# Reading a nanobody interface with a MerR family regulator

The target is a MerR family transcriptional regulator from Actinomycetes.

Target sequence: MRIGELSKATGVSSRALRYYEQQGLLRSERRPNGYREYAPESAEVVAFVQDMFHAGLSSDVIRDILPCAGDEHPRGDCAELLTRVRQIRDELVRQEHRIAERRRRLDAYLAYGYGARQLPAHAGAVR

Starting nanobody, numbered sequentially rather than by an antibody scheme: DVQLVESGGGLVQAGGSLRLSCAASGFTPGTILSYWGRQAPGKGREWVSFILSRNGNTAYASSVKGRFTISRDNAKNTLYLQMNNLKPEDTALYYCAKVLIGDLRFRRSWGQGTQVTVSS

A model of the two together, with the target as the first chain:
């Protein structure tokens, strides 16, 4: 399929797909007409790469993981890469706990403070 | 493990319609896409259609575009292929597949397939 078809299928812009190729995350073939062609299996790779970027991984880390993810011969360092990804996940868990605690503090403030007050009587009422 | 069971195949006249179903059983977290493929007698496997799990976007092979529609029901964990305006060249064993990520590795599961035969 051409880059436009892959972009439509995956929901990833053509600009992002070119970036993936430049970073060594995606491969294409040049046709005699000069256009890039992608195998249908490229949609699997694009979906994986997009998910990994959304998880906060860098292009360098994703490039290192891809040979471990594919059917190619796994490198001996795949266990180290898995450990690094687990460390990133663990930091995200810690961040989630911090954000949840901040939200709970604001919820408590909003429950007891501003929303429970009655409006004062108008100061201009004829006394 | 994921187990996939296709159904809905059969014999149909040219111009007719069939709806294939693919029921998935087992745990399927990490599915990134689901697809239908086919294999005609004496020919290699051919990709037909896929749907991405994340956004629901679909793609079709040029030979079926406009005639076939892939869809899913996530509550039933079921993938569908609606096939309209069937032609004798659509005769094939149709199989569904899922591509998953487990331990940062691609894992593929296939069903056994369901036969579709289109008579002229």
């Amino acid at each position: 399929m051409r880059i436009g078809e892959l972009s439509k299928a995956t929901g990833v812009s053509s600009r992002a797909l070119r970036y993936y190729e430049q970073q060594g995350l995606l491969r294409s073939e040049r046709r005699p007409n000069g256009y890039r062609e992608y195998a249908p299996e490229s949609a699997e790779v694009v979906a994986f790469v997009q998910d990994m970027f959304h998880a906060g991984l860098s292009s360098d880390v994703i490039r290192d993981i891809l040979p471990c993810a594919g059917d190619e011969h796994p490198r001996g360092d795949c266990a180290e890469l898995l450990t690094r990804v687990r460390q990133i996940r663990d930091e995200l868990v810690r961040q989630e706990h911090r954000i949840a605690e901040r939200r709970r503090r604001l919820d408590a403030y909003l429950a007891y403070g501003y929303g429970a007050r009655q409006l004062p009587a108008h100061a201009g009422a004829v006394r | 493990d994921v187990q996939l069971v296709e159904s809905g195949g059969g014999l149909v006249q040219a111009g007719g319609s069939l709806r294939l179903s693919c029921a998935a059983s087992g745990f399927t977290p990490g599915t990134i896409l689901s697809y239908w493929g086919r294999q005609a007698p004496g020919k290699g496997r051919e990709w037909v259609s896929f749907i991405l799990s994340r956004n629901g976007n679909t793609a079709y092979a040029s030979s079926v575009k406009g005639r076939f529609t892939i869809s899913r029901d996530n509550a039933k964990n079921t993938l569908y292929l609606q096939m309209n305006n069937l032609k004798p060249e659509d005769t094939a064993l149709y199989y569904c597949a899922k591509v998953l990520i487990g331990d940062l590795r691609f894992r593929r599961s296939w069903g056994q397939g369901t036969q579709v035969t289109v008579s002229s």

Every structure and outcome here comes from computation, and none from a laboratory measurement.

## The CDR2 and CDR3 loops

Problem: Does R54A, in the binder's CDR2, favour binding or disfavour it?

Solution: Disfavours it, by prediction. R54 forms a salt bridge with target D51 and hydrogen bonds with target Q50 and H54. Alanine's methyl group can do neither, which may be why the variant cannot be placed reliably on the target. The starting design remains the parent, the best so far, on which the next step builds.

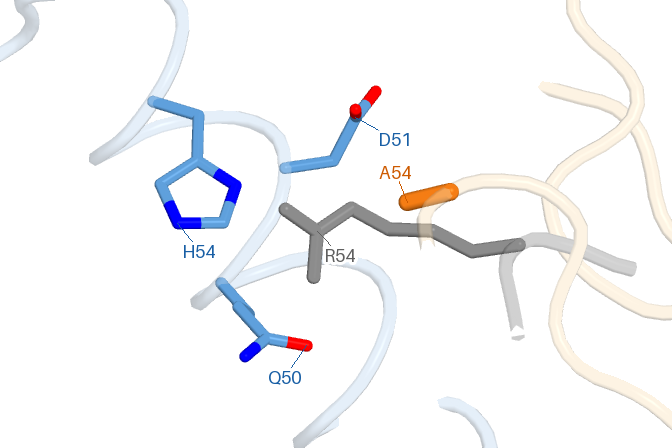
R54A beside target Q50, D51 and H54, with the old side chain gray, the new one orange and target residues blue. In every panel, a dashed line is a polar contact in that particular model; some don't hold up in repeat predictions, and the text doesn't count them.

Problem: Up, down, or flat: how does L104I in CDR3 affect predicted binding?

Solution: Down. L104 rests against hydrophobic target residues I65, L82 and V85, and shares a backbone hydrogen bond with target A69. Isoleucine is similarly greasy but branches closer to the backbone. Shape may matter, though the modelled complex is too uncertain to show how. Leucine stays.

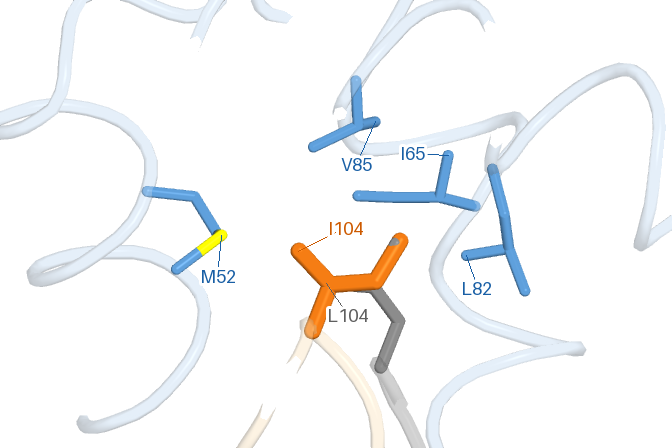
L104I among target M52, I65, L82 and V85.

Problem: Can anyone tell me whether D103G/F106I, both in CDR3, improves affinity?

Solution: Yes, predicted affinity improves. Binder position 103 only grazes target L82, before and after. At 106, the smaller isoleucine gives up target V45 but keeps F48 and A69, including the backbone bond to the latter. Binder I32 gains target F48, while binder L104 loses its backbone bond. Glycine's flexibility and the reduced bulk may let the loop resettle, but neither mutation can be credited alone. This becomes the parent.

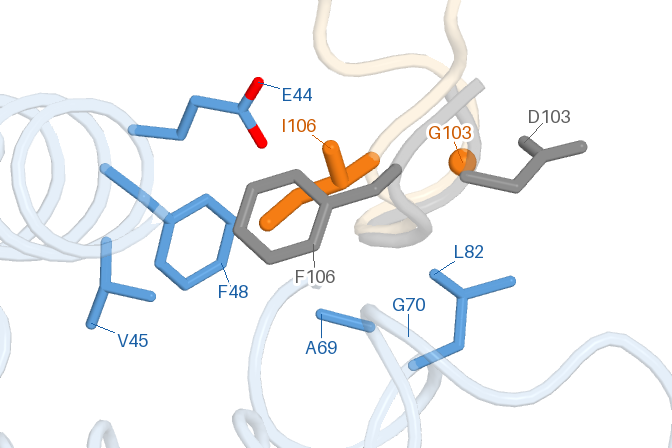
D103G/F106I with target V45, F48, A69 and L82.

Problem: Does L104Y favour binding or disfavour it?

Solution: Strongly disfavours it in the prediction. The parent's leucine lies against target L82 and V85, whereas the tyrosine variant has no dependable placement. A large ring with a polar tip plausibly fits this greasy patch poorly. The parent stands.

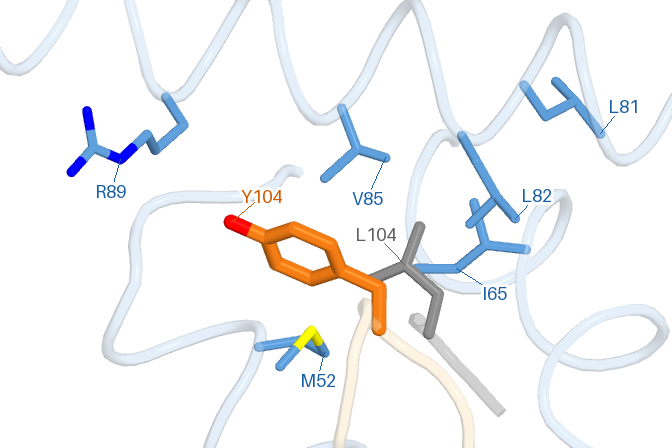
L104Y near target I65, L81, L82, V85 and R89.

Problem: Up, down, or flat for N57G/I101W, spanning CDR2 and CDR3?

Solution: Predicted binding goes far down. In the parent, N57 hydrogen-bonds to the backbone of target K8 and touches target T10, while I101 meets target F48. Glycine removes a polar side chain and tryptophan adds considerable bulk. With no trustworthy complex, either could be responsible, and neither is kept.

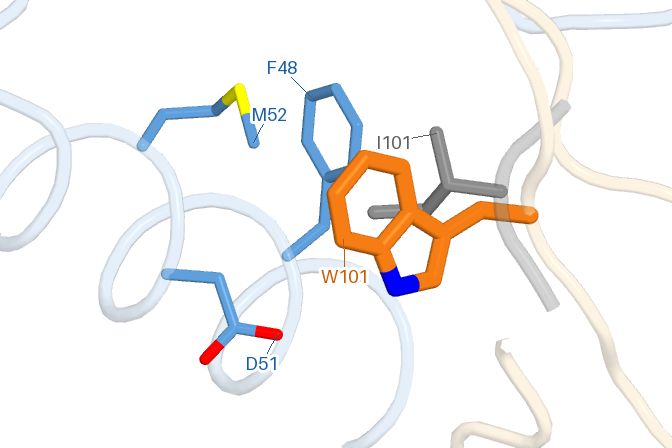
I101W beside target F48, D51 and M52.

Problem: Would you say L104V/R105K in CDR3 improves affinity?

Solution: No, predicted affinity drops sharply. The parent's L104 contacts target L82 and V85, while its R105 only brushes target C68, A69, G70 and P74. Both mutations preserve chemical character while shortening the side chain, yet no convincing complex emerges. This step cannot apportion the loss, and the pair is discarded.

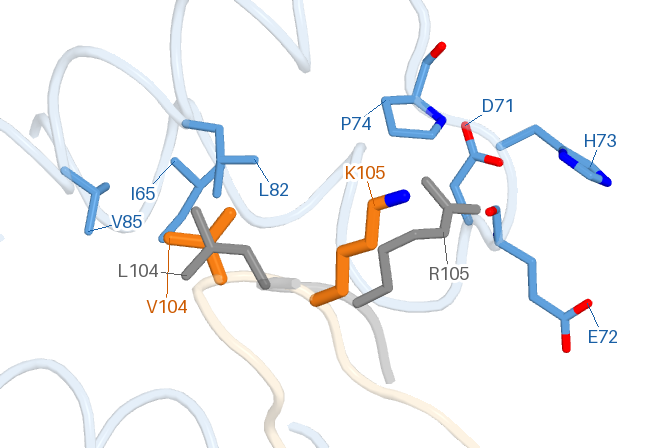
L104V/R105K with target I65, E72, P74, L82 and V85.

## Around target E44 and A9

Problem: Is binding favoured or disfavoured by Y35K in CDR1?

Solution: Favoured, as computed. Tyrosine scarcely reaches target E44, whereas lysine forms a salt bridge with it. Binder R108 already pairs with that glutamate, so a second flexible, positive partner probably explains the gain. K35 joins the parent.

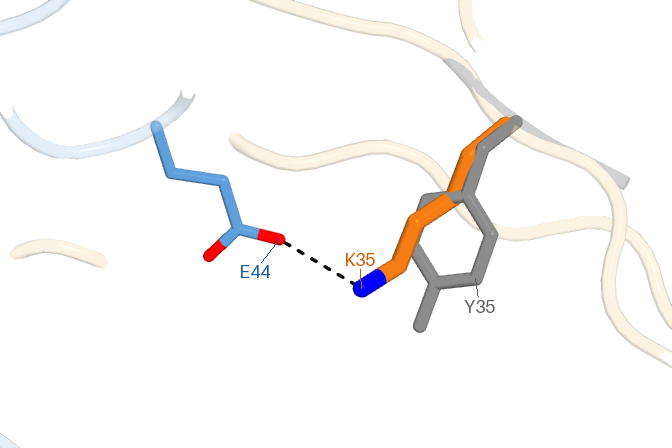
Y35K beside target E44.

Problem: Up, down, or flat: what does F50Y/R54K in CDR2 do?

Solution: Modelled binding goes down. Y50 keeps phenylalanine's contacts with target A9 and A43 and adds target M1. K54 retains the salt bridge to target D51, trading arginine's close packing for a hydrogen bond to target H54. Elsewhere, binder K65 pairs with target E5 and binder I106 gains target A69, but binder L33, L52 and A59 lose target A43, A47 and A9, respectively. Those losses may outweigh the gains. The parent is unchanged.

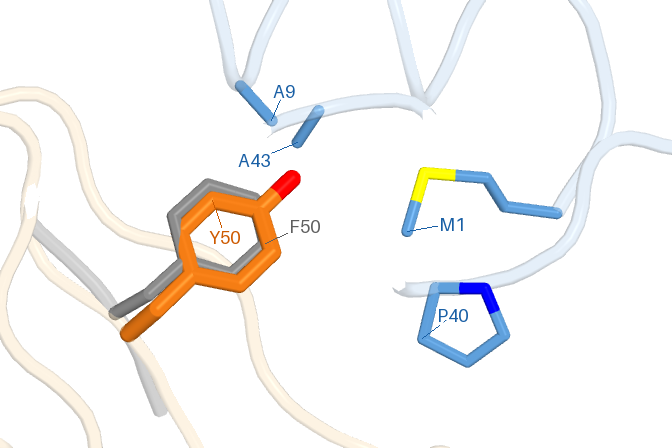
F50Y among target M1, A9, P40 and A43.

Problem: Could you tell me whether F50V/R108K, in CDR2 and CDR3, improves affinity?

Solution: No, expected affinity falls a long way. K108 preserves arginine's salt bridge with target E44, but V50 loses the ring's hold on target A9 and A43. The missing ring is the likelier cause, although the pair does not isolate it. Both mutations are dropped.

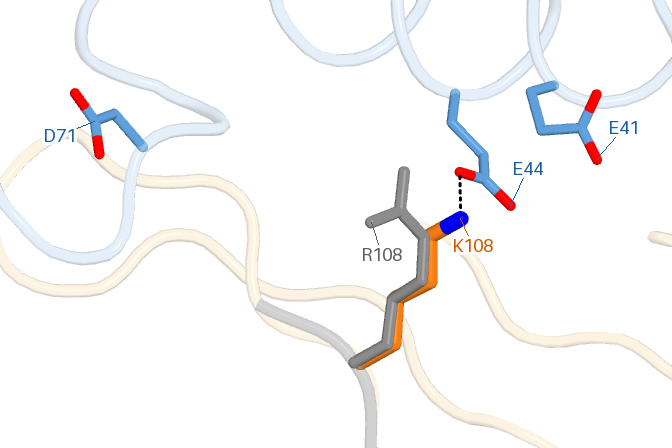
R108K with target E41, E44 and D71.

Problem: Does V99A/R108Y in CDR3 favour binding or disfavour it?

Solution: Heavily disfavours it, according to the model. Both positions face target E44. Alanine hardly reaches the glutamate that valine lay against, and tyrosine replaces arginine's salt bridge with a hydrogen bond and packing. Lost charge pairing and a looser fit at 99 may both contribute. The parent holds.

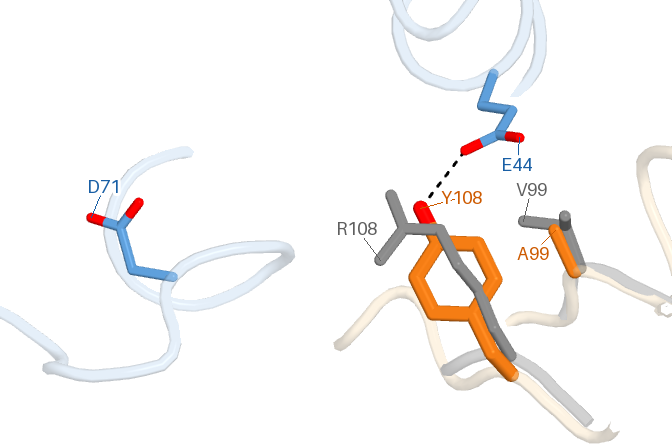
V99A/R108Y near target E44 and D71.

## Across the three binding loops

Problem: Up, down, or flat for G30N in CDR1?

Solution: Up, in the prediction. Neither glycine nor asparagine makes a lasting contact with the target. Elsewhere, binder L104 gains target L81 and binder R54 stops packing against target D51. An indirect change in loop shape is possible, but the contacts do not explain the gain. N30 is carried forward.

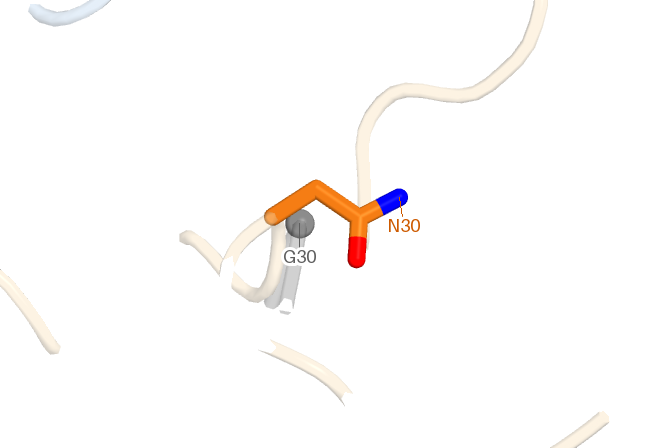
G30N, with no target residue close enough to draw.

Problem: Would someone tell me whether I106L in CDR3 improves affinity?

Solution: No, predicted affinity is about steady. Both isomers lean on target F48 and keep the backbone hydrogen bond with target A69, so this site seems indifferent to where the side chain branches. The parent retains isoleucine.

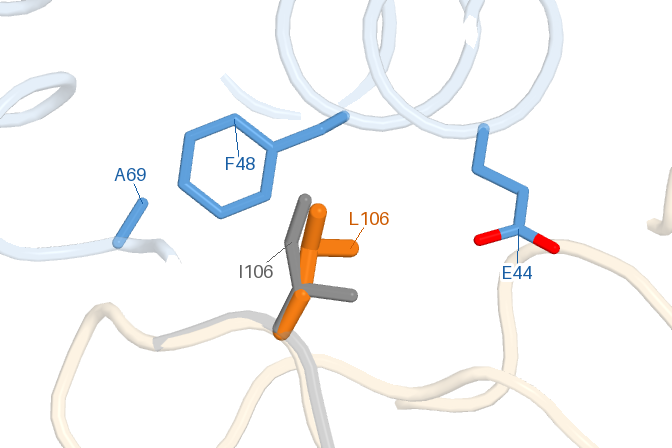
I106L beside target E44, F48 and A69.

Problem: Does F50D in CDR2 favour binding or disfavour it?

Solution: Greatly disfavours it, by prediction. Phenylalanine covers target A9 and A43, while the aspartate variant finds no reliable binding position. Burying a short, charged group against alanines would probably cost both hydration and hydrophobic contact. F50 stays.

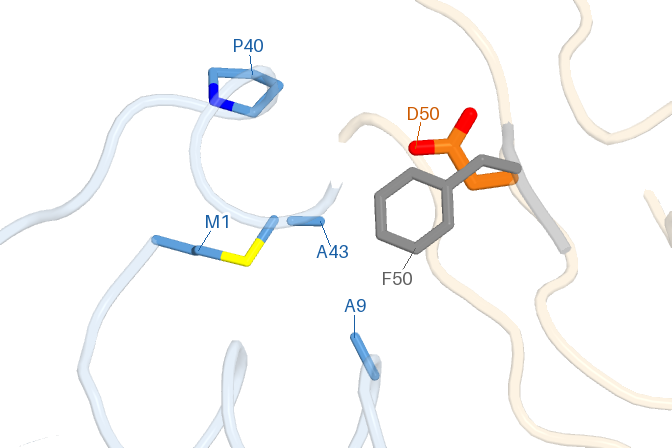
F50D laid onto the parent's pose, with target M1, A9, P40 and A43.

Problem: Up, down, or flat: how does R54S/R105Y, in CDR2 and CDR3, affect binding?

Solution: Down, as modelled. R54 now rests against target H54, a contact serine loses. R105 touches target A69 and hydrogen-bonds to the backbone of target G70 and E72, whereas tyrosine lies against target C68 and A69 without those bonds. Binder N57 also slips off target T10. Either arginine's long polar reach could matter, and the parent keeps both.

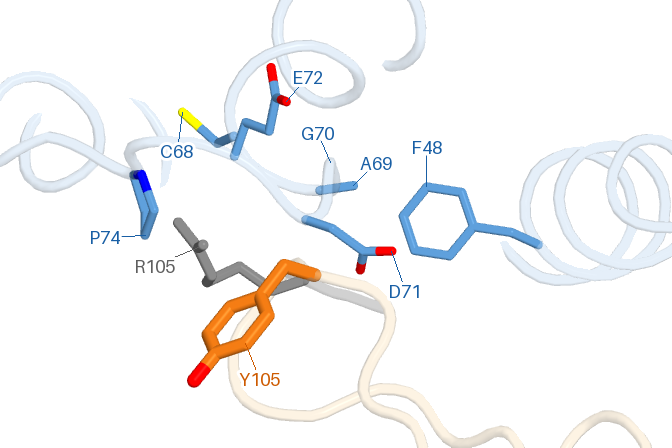
R105Y near target C68, A69, G70 and E72.

Problem: May I ask whether N55Y in CDR2 improves affinity?

Solution: No, computed affinity hardly moves. Asparagine's hydrogen bond to the backbone of target T10 gives way to a glancing contact between tyrosine and target H54. That bond appears dispensable here, but with no gain the parent keeps N55.

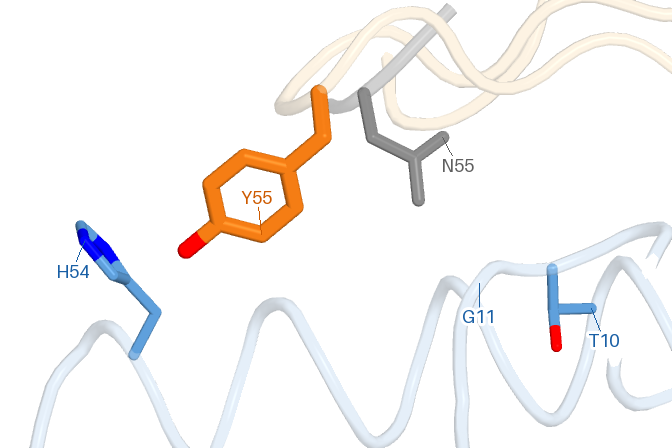
N55Y with target T10, G11 and H54.

## The target's hydrophobic helix faces

Problem: Does I101N in CDR3 favour predicted binding or disfavour it?

Solution: Neither, it seems. Isoleucine contacts target F48, D51 and M52, and the polar asparagine keeps only F48. Binder I106 gains target V45, while binder N57 and L104 lose target T10 and L81, respectively. The contacts do not clearly explain why this costs so little. I101 remains.

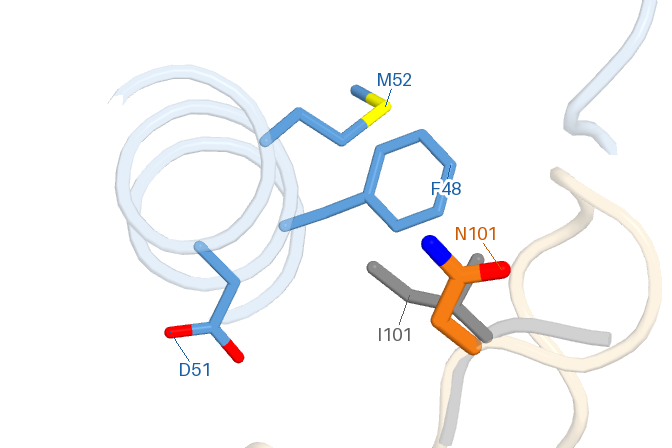
I101N beside target F48, D51 and M52.

Problem: Up, down, or flat for L104V on its own?

Solution: Roughly flat, by prediction. Valine keeps target I65 and L82 but loses L81 and V85, and binder N57 again leaves target T10. Since valine branches near the backbone too, branching alone cannot explain L104I. The result also casts suspicion on R105K in the earlier pair, although the parent has changed since then. Leucine is retained.

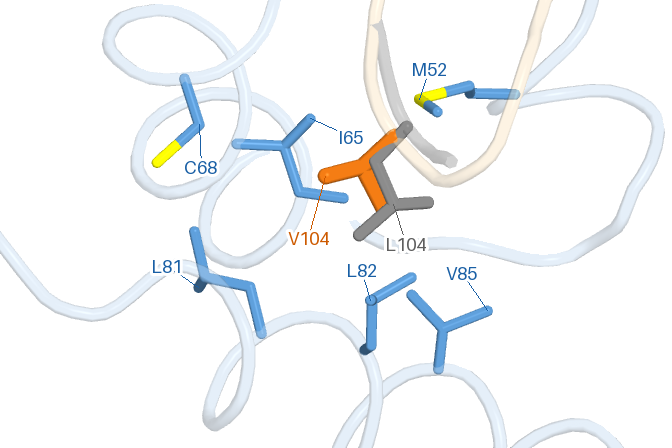
L104V among target I65, L81, L82 and V85.

## The interface as a whole

The best design carries G30N/Y35K/D103G/F106I. It is predicted to bind far better than the start, with moderate confidence in the modelled interface.

Final sequence: DVQLVESGGGLVQAGGSLRLSCAASGFTPNTILSKWGRQAPGKGREWVSFILSRNGNTAYASSVKGRFTISRDNAKNTLYLQMNNLKPEDTALYYCAKVLIGGLRIRRSWGQGTQVTVSS

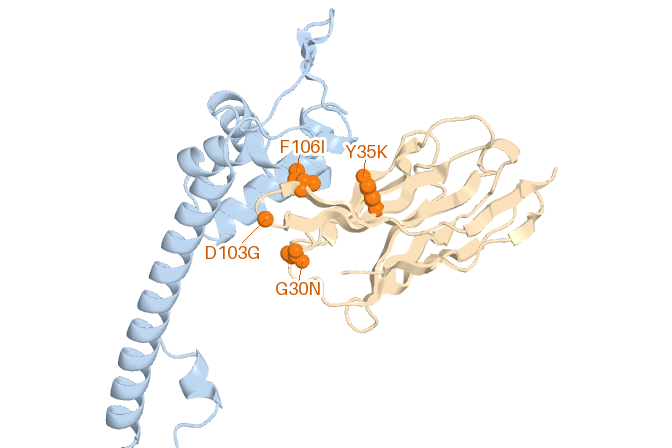
The final complex, with the target pale blue, the binder pale orange and side chains that differ from the start as orange spheres.

The predictions favour positive side chains at binder 35 and 108 around target E44, with V99 alongside, and phenylalanine at binder 50 over target A9 and A43. In CDR3 they favour aliphatic residues: leucine at 104 against target I65, L81, L82 and V85, with valine tolerated in the final design, and isoleucine or leucine at 106 against target F48. They also support keeping arginines at binder 54 and 105, though 105 changes only in pairs. N30 helps for unclear reasons, G103 arrives only together with I106, and positions 55 and 101 allow some variation.

The mutations to avoid, on these predictions, are aspartate at 50, alanine at 54, and tyrosine or isoleucine at 104. Paired mutations add less certain warnings against valine or tyrosine at 50, tryptophan at 101, glycine at 57 and loss of the positive charge at 108.